The target is the DUF1642 domain-containing protein from Bacteria, possibly one domain of a longer chain: MREEIISENLLKDYYQIFSNPQTLKDFFSYYEALVRFVKKHPVEFTDEVKDEWGLNELLDININEYIVANPDICLDMEAKRLVRDYESIDTLAMSIRDTLWDMVTIYSGKDCPITPNDELRYIKIKYADDSERLLLECAGCGWTEDVEGNEYEGPFGRVFPVNKDDLEKYIDL
The binder is a 70-residue minibinder, and the starting design reads: VLRDPRQRVTIRSRDGSDERVFTADVLSKRQQGKSYFRAKVRVGDRVFYAELYERDGEVYLKAVLAEVPQ

Here is the predicted structure of the unmutated complex.
Amino acid sequence: MREEIISENLLKDYYQIFSNPQTLKDFFSYYEALVRFVKKHPVEFTDEVKDEWGLNELLDININEYIVANPDICLDMEAKRLVRDYESIDTLAMSIRDTLWDMVTIYSGKDCPITPNDELRYIKIKYADDSERLLLECAGCGWTEDVEGNEYEGPFGRVFPVNKDDLEKYIDL
Amino acid sequence: VLRDPRQRVTIRSRDGSDERVFTADVLSKRQQGKSYFRAKVRVGDRVFYAELYERDGEVYLKAVLAEVPQ
Repeated sequence: MREEIISENLLKDYYQIFSNPQTLKDFFSYYEALVRFVKKHPVEFTDEVKDEWGLNELLDININEYIVANPDICLDMEAKRLVRDYESIDTLAMSIRDTLWDMVTIYSGKDCPITPNDELRYIKIKYADDSERLLLECAGCGWTEDVEGNEYEGPFGRVFPVNKDDLEKYIDL
Repeated sequence: VLRDPRQRVTIRSRDGSDERVFTADVLSKRQQGKSYFRAKVRVGDRVFYAELYERDGEVYLKAVLAEVPQ
């Protein structure tokens, strides 16, 4: 974590996102508002910060290629959980990254074997040779398995949210 | 930089002003960002899912997500 104190002006601007009814009308508006906020503050959200926490992958996606999760969730309650103290830009970047990922998460219908009542989400893992594989992951505990139910233990790769085309390519509907 | 998932690594954990240091075997990992990982780690007889990050060549514990039943 960086030791620099996060700017009060940055946090004030961040919190104002959640008082705007147009932002909270749907997940598309909410997603775009968070992306605009990050892009509006390039002094704080440097290329290094965005790359370190996996934020870049979510800033430039076409959200229409994704299935927006849980359209019936009360966005006012979601917004209240995000109005909190952030110790550093790293903590804020991780929070925004997790929030953006949650909005494009596709759930599998299969329960996590470790943490009961948690549902496994689809993730895509990309390897150094640019090949890709579909996996199931518990967002809360990190249990990960292949589509046949075998625990995934490797090889090492970078994980991404799954879009509509990924789902069609790797899952027999 | 975390490399091979079968590595034995030194992990630093901060709690306020205290820093604890322990060793763990990284059994598997996945990259969430350039310096940010989800990993399955073994500490003694116990296995955990954890979030780790790397800064200046050191590995830090971000969170313990769950203990894995053995």

Every structure and every outcome below comes from computation; none of these binders has been made or tested, so effects on binding are predictions only.

The site combines several surfaces. Target helices supply Glu52, Trp53, Met94 and Arg97. Target strands supply Glu137, Cys138, Gly142, Trp143 and Val159, while loops add Cys141, Glu151, Glu153 and Phe156. It is therefore a mix of acidic, aromatic and small residues, with a few arginines.

The starting design meets it mainly with strands 2, 3 and 4. Binder Gln31 pairs backbone to backbone with target Gly157 and Val159. Binder Arg30 and Arg38 both form salt bridges with target Glu137, and binder Tyr36 and Tyr53 lie against target Trp53. This design is the first current lead. For each variant, try to guess the answer before reading on.

## Variant 1: L27Y with R30F

Both changes fall on binder strand 2. Can aromatic rings replace Leu27 and Arg30?

Prediction: binding is impaired by a large margin, and the current lead stays. The model finds no docked arrangement it can trust. In the lead, Arg30 bridges to target Glu137 and hydrogen-bonds to Thr144 and the backbone of Gly142, whereas Leu27 only grazes Glu153. Phenylalanine cannot supply that charge, a likely reason, though the pair was not separated.

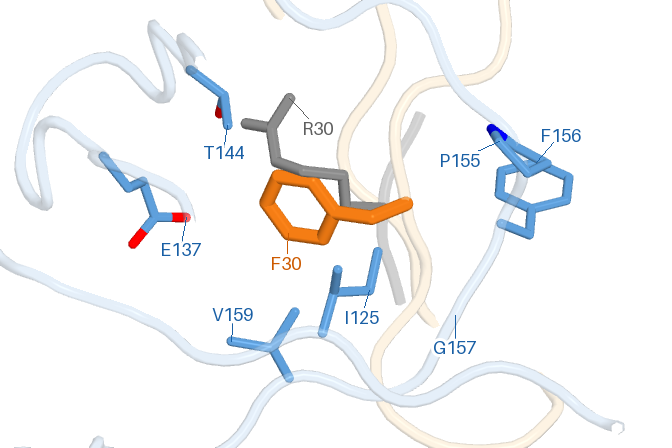
Close-up of R30F, with the old side chain gray, the new one orange and target residues including Glu137, Thr144 and Val159 blue. These views use one predicted model apiece and draw its polar contacts as dashes; the description keeps to bonds found in a majority of the models.

## Variant 2: Y53R with R55K

Binder strand 4 carries Tyr53, packed on target Trp53, and Arg55, which bridges to target Glu52 and Asp90 but sits near Arg2. What if they become arginine and lysine?

Prediction: the variant comes out far behind, and the current lead is kept. Again no reliable pose emerges. R55K keeps the positive charge, while Y53R gives up an aromatic ring beside a tryptophan. That loss may matter more, but the two changes were made together.

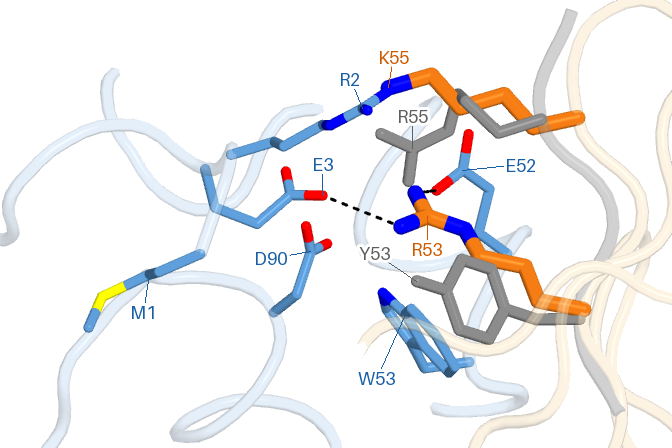
Close-up of Y53R and R55K near target residues Glu52, Trp53 and Asp90.

## Variant 3: T10E

Thr10 lies on binder strand 1, without a steady target contact. Does a negative charge there make any difference?

Prediction: affinity increases, and T10E is carried forward in the new current lead. Glu10 touches nothing on the target either. Elsewhere, binder Ser35 now packs on target Glu52, while Arg30 loses its salt bridge with Glu137. These contacts do not account for the gain.

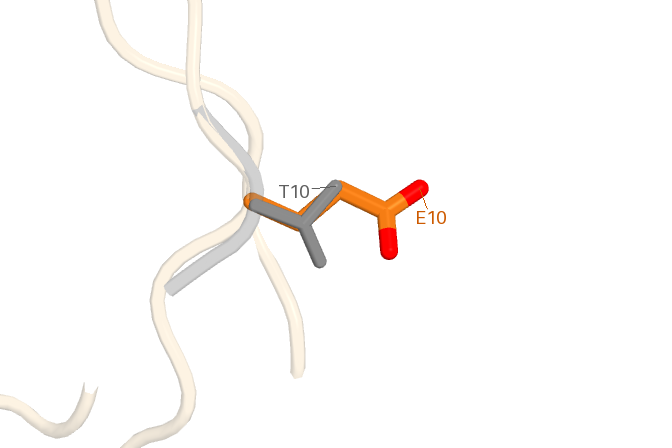
Close-up of T10E, with no target residue near enough to be drawn.

## Variant 4: R38T with K40E

On binder strand 3, Arg38 bridges to target Glu137 and hydrogen-bonds to the backbone of Cys138 and Ala139. Lys40 bridges to target Glu151. How does the site take a threonine and a glutamate instead?

Prediction: this is strongly harmful to binding, and the current lead stands. No dependable pose is found. Both changes remove a positive charge facing a target acid, and K40E puts an acid in its place, so lost attraction is a reasonable inference. The share of each is unknown.

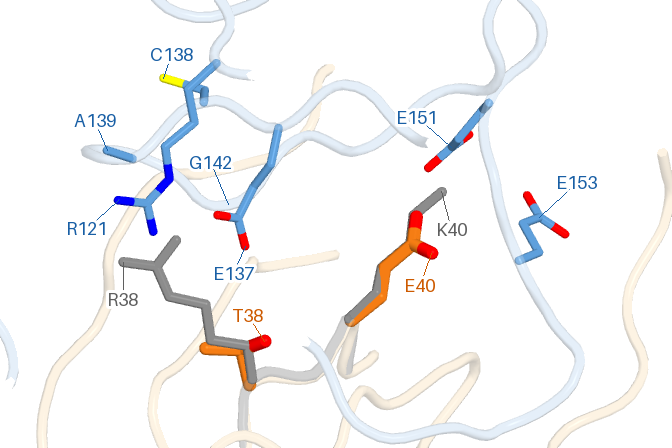
Close-up of R38T and K40E, with the variant laid onto the earlier design's pose, near target residues Glu137, Glu151 and Glu153.

## Variant 5: R38Y

Now Arg38 changes alone. Tyrosine is large and can still hydrogen-bond; is that enough?

Prediction: binding is impaired, again by a large margin, so the current lead keeps Arg38. The model loses confidence in the pose. Tyrosine brings bulk and polarity but no positive charge for target Glu137, which probably explains the fall. Here the effect belongs to position 38 alone.

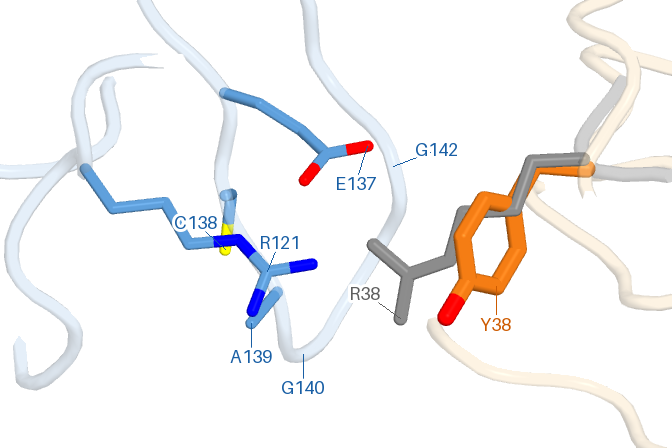
Close-up of R38Y near target residues Arg121, Glu137, Cys138 and Ala139.

## Variant 6: R3G

Arg3 sits in a binder loop near the start of the chain, resting on target Phe156. What does removing its whole side chain do?

Prediction: the change is harmless, with affinity about level, and the current lead is retained. Gly3 has no steady contact with the target. The lost packing on Phe156 seems to contribute little, perhaps because other binder residues, Phe37 among them, also cover that ring.

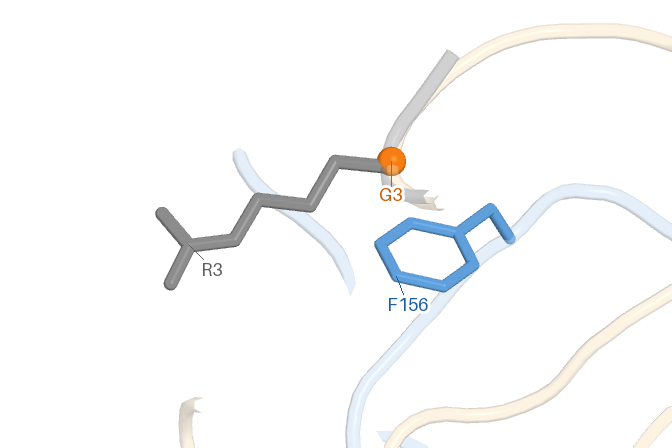
Close-up of R3G beside target residue Phe156.

## Variant 7: Q32L with R38V

Binder Gln32, on strand 2, reaches target Arg97 through a hydrogen bond from its own backbone. Could greasy side chains serve both here and at position 38?

Prediction: the variant falls far behind, and the current lead is unchanged. No credible pose results. Valine, like threonine and tyrosine before it, lacks the charge to pair with target Glu137, so R38V is the likelier culprit. The effect of Q32L cannot be read from this pair.

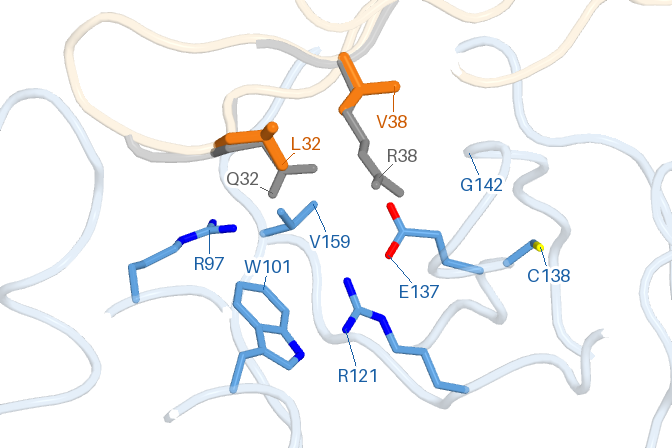
Close-up of Q32L and R38V, with the variant laid onto the earlier design's pose, near target residues Arg97, Glu137 and Val159.

## Variant 8: S35N with R38V

Ser35 is in the binder loop between strands 2 and 3, where its backbone pairs with that of target Glu52. How does R38V fare when S35N accompanies it?

Prediction: affinity decreases sharply, and the current lead holds. The docked pose is once more untrustworthy. Losing the positive charge opposite target Glu137 fits this result as it fits the other changes at position 38. Whether asparagine at 35 adds any harm stays open.

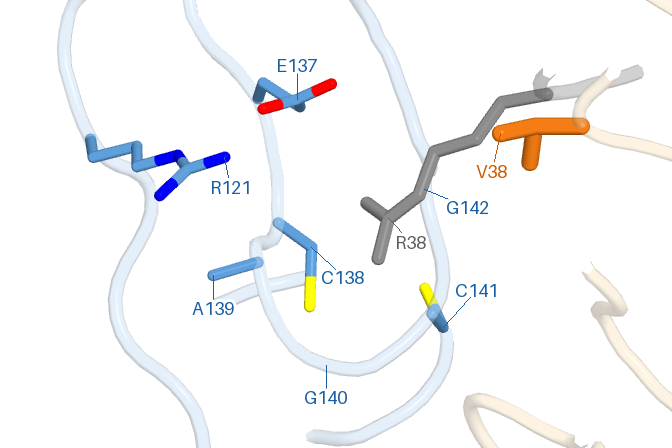
Close-up of R38V near target residues Glu137, Cys138, Ala139 and Gly142.

## Variant 9: A66K

Ala66, on binder strand 5, lightly touches target Ile114 and Cys141. Would a long, charged side chain grip them better?

Prediction: the change is harmful, and the current lead keeps Ala66. Lys66 does pack on Ile114 and Cys141, and Arg30 regains its bridge to Glu137. Yet binder Gln31 and Phe37 lose their packing on target Phe156. A charged side chain may suit the uncharged Ile114 and Cys141 poorly.

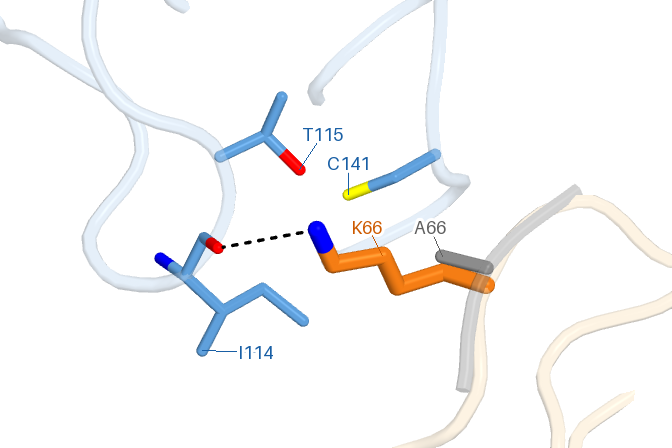
Close-up of A66K near target residues Ile114, Thr115 and Cys141.

## Variant 10: K29L with Q32Y

Two strand 2 positions change: Lys29, packed on target Phe156, and Gln32, whose backbone bonds to Arg97. What do a leucine and a tyrosine bring?

Prediction: the variant comes out ahead, and both changes pass into the new current lead. Leu29 still packs on Phe156. Tyr32 packs on target Arg97, Trp101, Glu137 and Val159, and hydrogen-bonds to Glu137. A ring that also carries a polar group plausibly suits this mixed patch, but the gain cannot be divided between the changes.

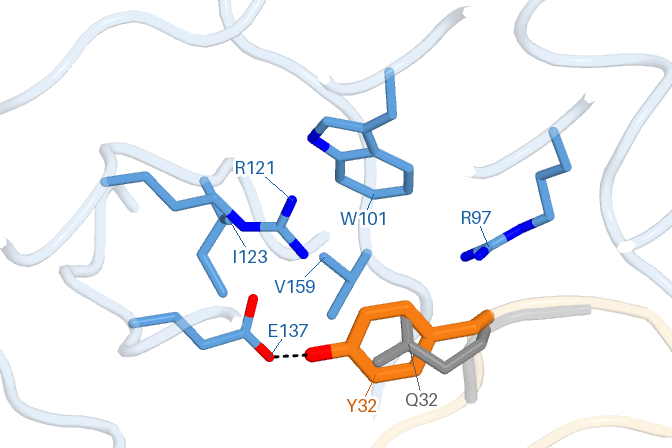
Close-up of Q32Y near target residues Arg97, Trp101, Glu137 and Val159.

## Variant 11: S28K

Ser28, on binder strand 2, packs on target Glu153, with Glu151 nearby. Is this acidic corner a good place for lysine?

Prediction: binding is impaired, so Ser28 remains in the current lead. Lys28 does bridge to Glu151 and Glu153 and bonds to the backbone of Tyr152. Meanwhile binder Tyr49 loses packing on target Gly142, and Ala66 on Cys141. The added charge pairs perhaps fail to repay that lost packing.

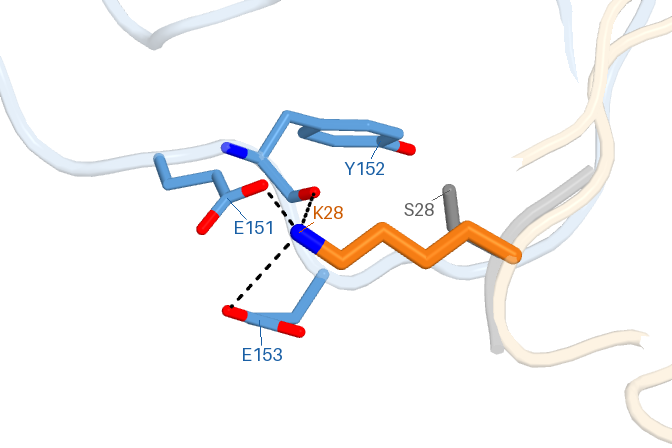
Close-up of S28K near target residues Glu151, Tyr152 and Glu153.

## Variant 12: L2V with Y32D

Leu2, in a binder loop, only brushes target Phe156. Tyr32 lies between target Arg97 and Glu137. What if Tyr32 becomes an acid while Leu2 is trimmed?

Prediction: affinity decreases, and neither change is adopted. Asp32 gains a salt bridge with Arg97 but loses contact with Trp101, Glu137 and Val159. Val2 touches Phe156 as lightly as Leu2 did. A negative charge near target Glu137 is a plausible drawback, though the variant does not isolate Y32D.

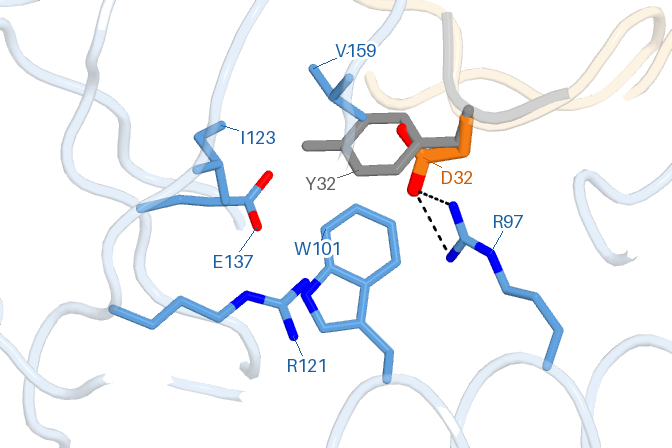
Close-up of Y32D near target residues Arg97, Trp101 and Glu137.

## Variant 13: G33K with Y53V

Gly33, at the end of binder strand 2, skims target residues around Trp53. Tyr53 packs on that same tryptophan. Can lysine at 33 and valine at 53 share the work?

Prediction: the pair is harmful, and the current lead stays put. Lys33 packs on Trp53 and bridges to Asp98, but lies close to the like charge of Arg97. Val53 has no steady contact. Charge repulsion and the lost aromatic ring are both possible causes, and the variant cannot separate them.

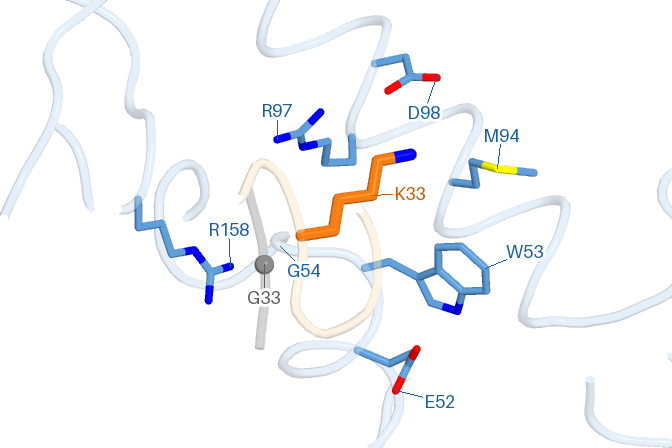
Close-up of G33K near target residues Trp53, Arg97 and Asp98.

## Variant 14: R6V

Arg6, on binder strand 1, forms a salt bridge with target Glu153. How much depends on it?

Prediction: the change makes next to no difference, and the current lead keeps Arg6. Val6 has no steady target contact, so the bridge disappears without a visible cost. It may be worth little because charged groups also pay to leave water.

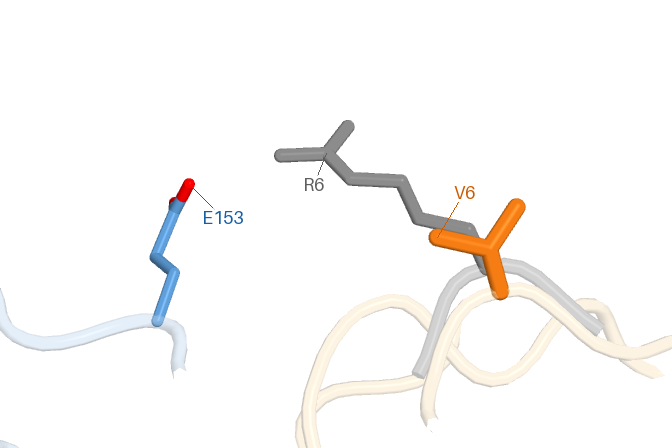
Close-up of R6V beside target residue Glu153.

## Variant 15: P5G

Pro5 is a binder loop residue that just grazes target Glu153 and Phe156. Does it matter if glycine replaces it?

Prediction: binding is essentially unaltered, and the current lead is not replaced. Gly5 makes no steady contact. With so little touching the target beforehand, there was probably little to lose.

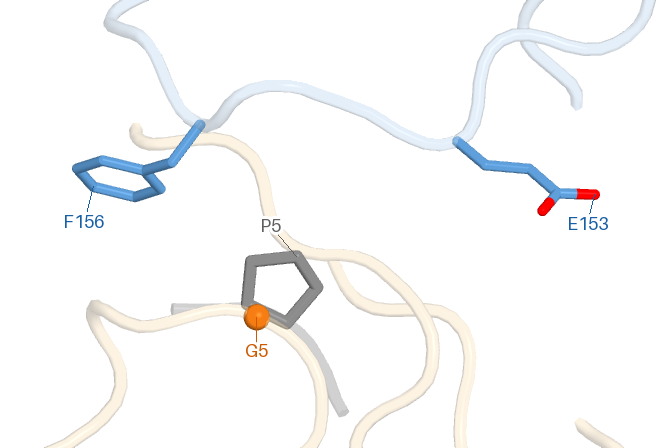
Close-up of P5G near target residues Glu153 and Phe156.

## Variant 16: Y32V

Position 32 changes alone this time. What happens when Tyr32 gives way to the smaller, nonpolar valine?

Prediction: the change is harmless, with affinity about the same, and Tyr32 stays in the current lead. Val32 packs only on target Val159, losing Arg97, Trp101 and Glu137. Binder Arg30 regains its bridge to Glu137, and Tyr36 packs on Met94. These new contacts may offset the lost ones.

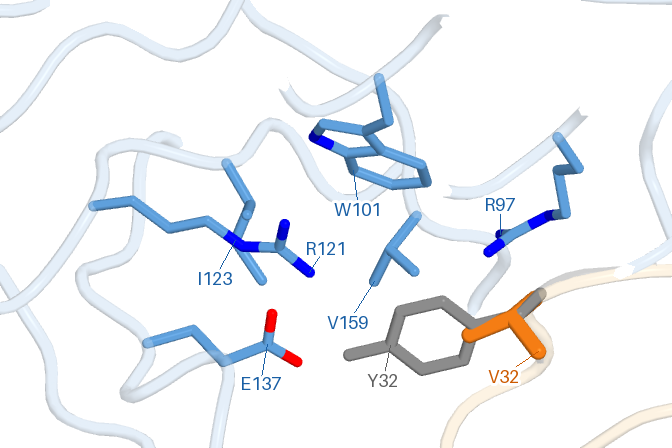
Close-up of Y32V near target residues Arg97, Trp101, Glu137 and Val159.

## Variant 17: L2Y

Leu2 still only brushes target Phe156. Can a tyrosine in its place make more of that ring?

Prediction: the variant is on a par with the current lead, which remains. Tyr2 touches Phe156 as lightly as leucine did. Extra aromatic surface probably helps little when it does not settle against its neighbor.

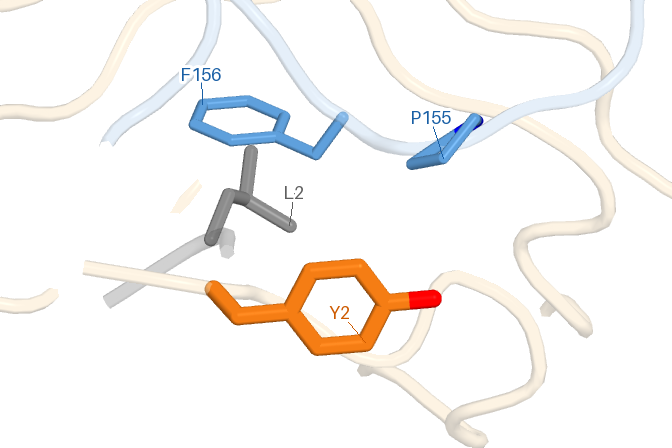
Close-up of L2Y near target residues Pro155 and Phe156, with the old binder laid onto the new pose.

## The overall best and what the target wants

The best design overall is the starting design with T10E, K29L and Q32Y, and it is predicted to bind far better than the start: VLRDPRQRVEIRSRDGSDERVFTADVLSLRQYGKSYFRAKVRVGDRVFYAELYERDGEVYLKAVLAEVPQ

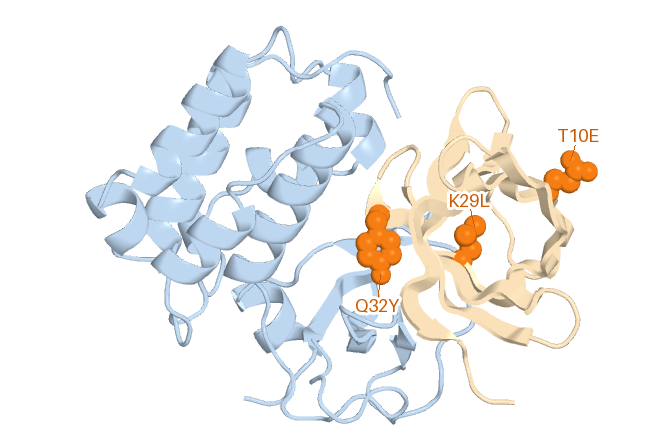
The whole final complex, with the target pale blue, the binder pale orange and the side chains that differ from the start shown as orange spheres.

The clearest lesson is at binder position 38. The predictions favor arginine there, facing target Glu137; threonine, tyrosine and valine all fail, and tyrosine does so alone. Arginine at 30 and lysine at 40 also look worth keeping beside target acids, though their replacements were only tried in pairs.

Opposite target Trp53, the predictions lean toward an aromatic residue at 53, again with the doubt that comes from paired changes. Leucine at 29 is compatible with target Phe156. Position 32 accepts tyrosine or valine, while aspartate looks unfavorable near Glu137.

Small residues are favored at 28 and 66, where lysine scores worse despite making new contacts. Contacts at the edge, from positions 2, 3, 5 and 6, can change with little predicted effect. Glutamate at 10 is favored for reasons the contacts do not show. Above all, the predictions advise against giving up the positive charge at 38, and against assuming that an added salt bridge means tighter binding.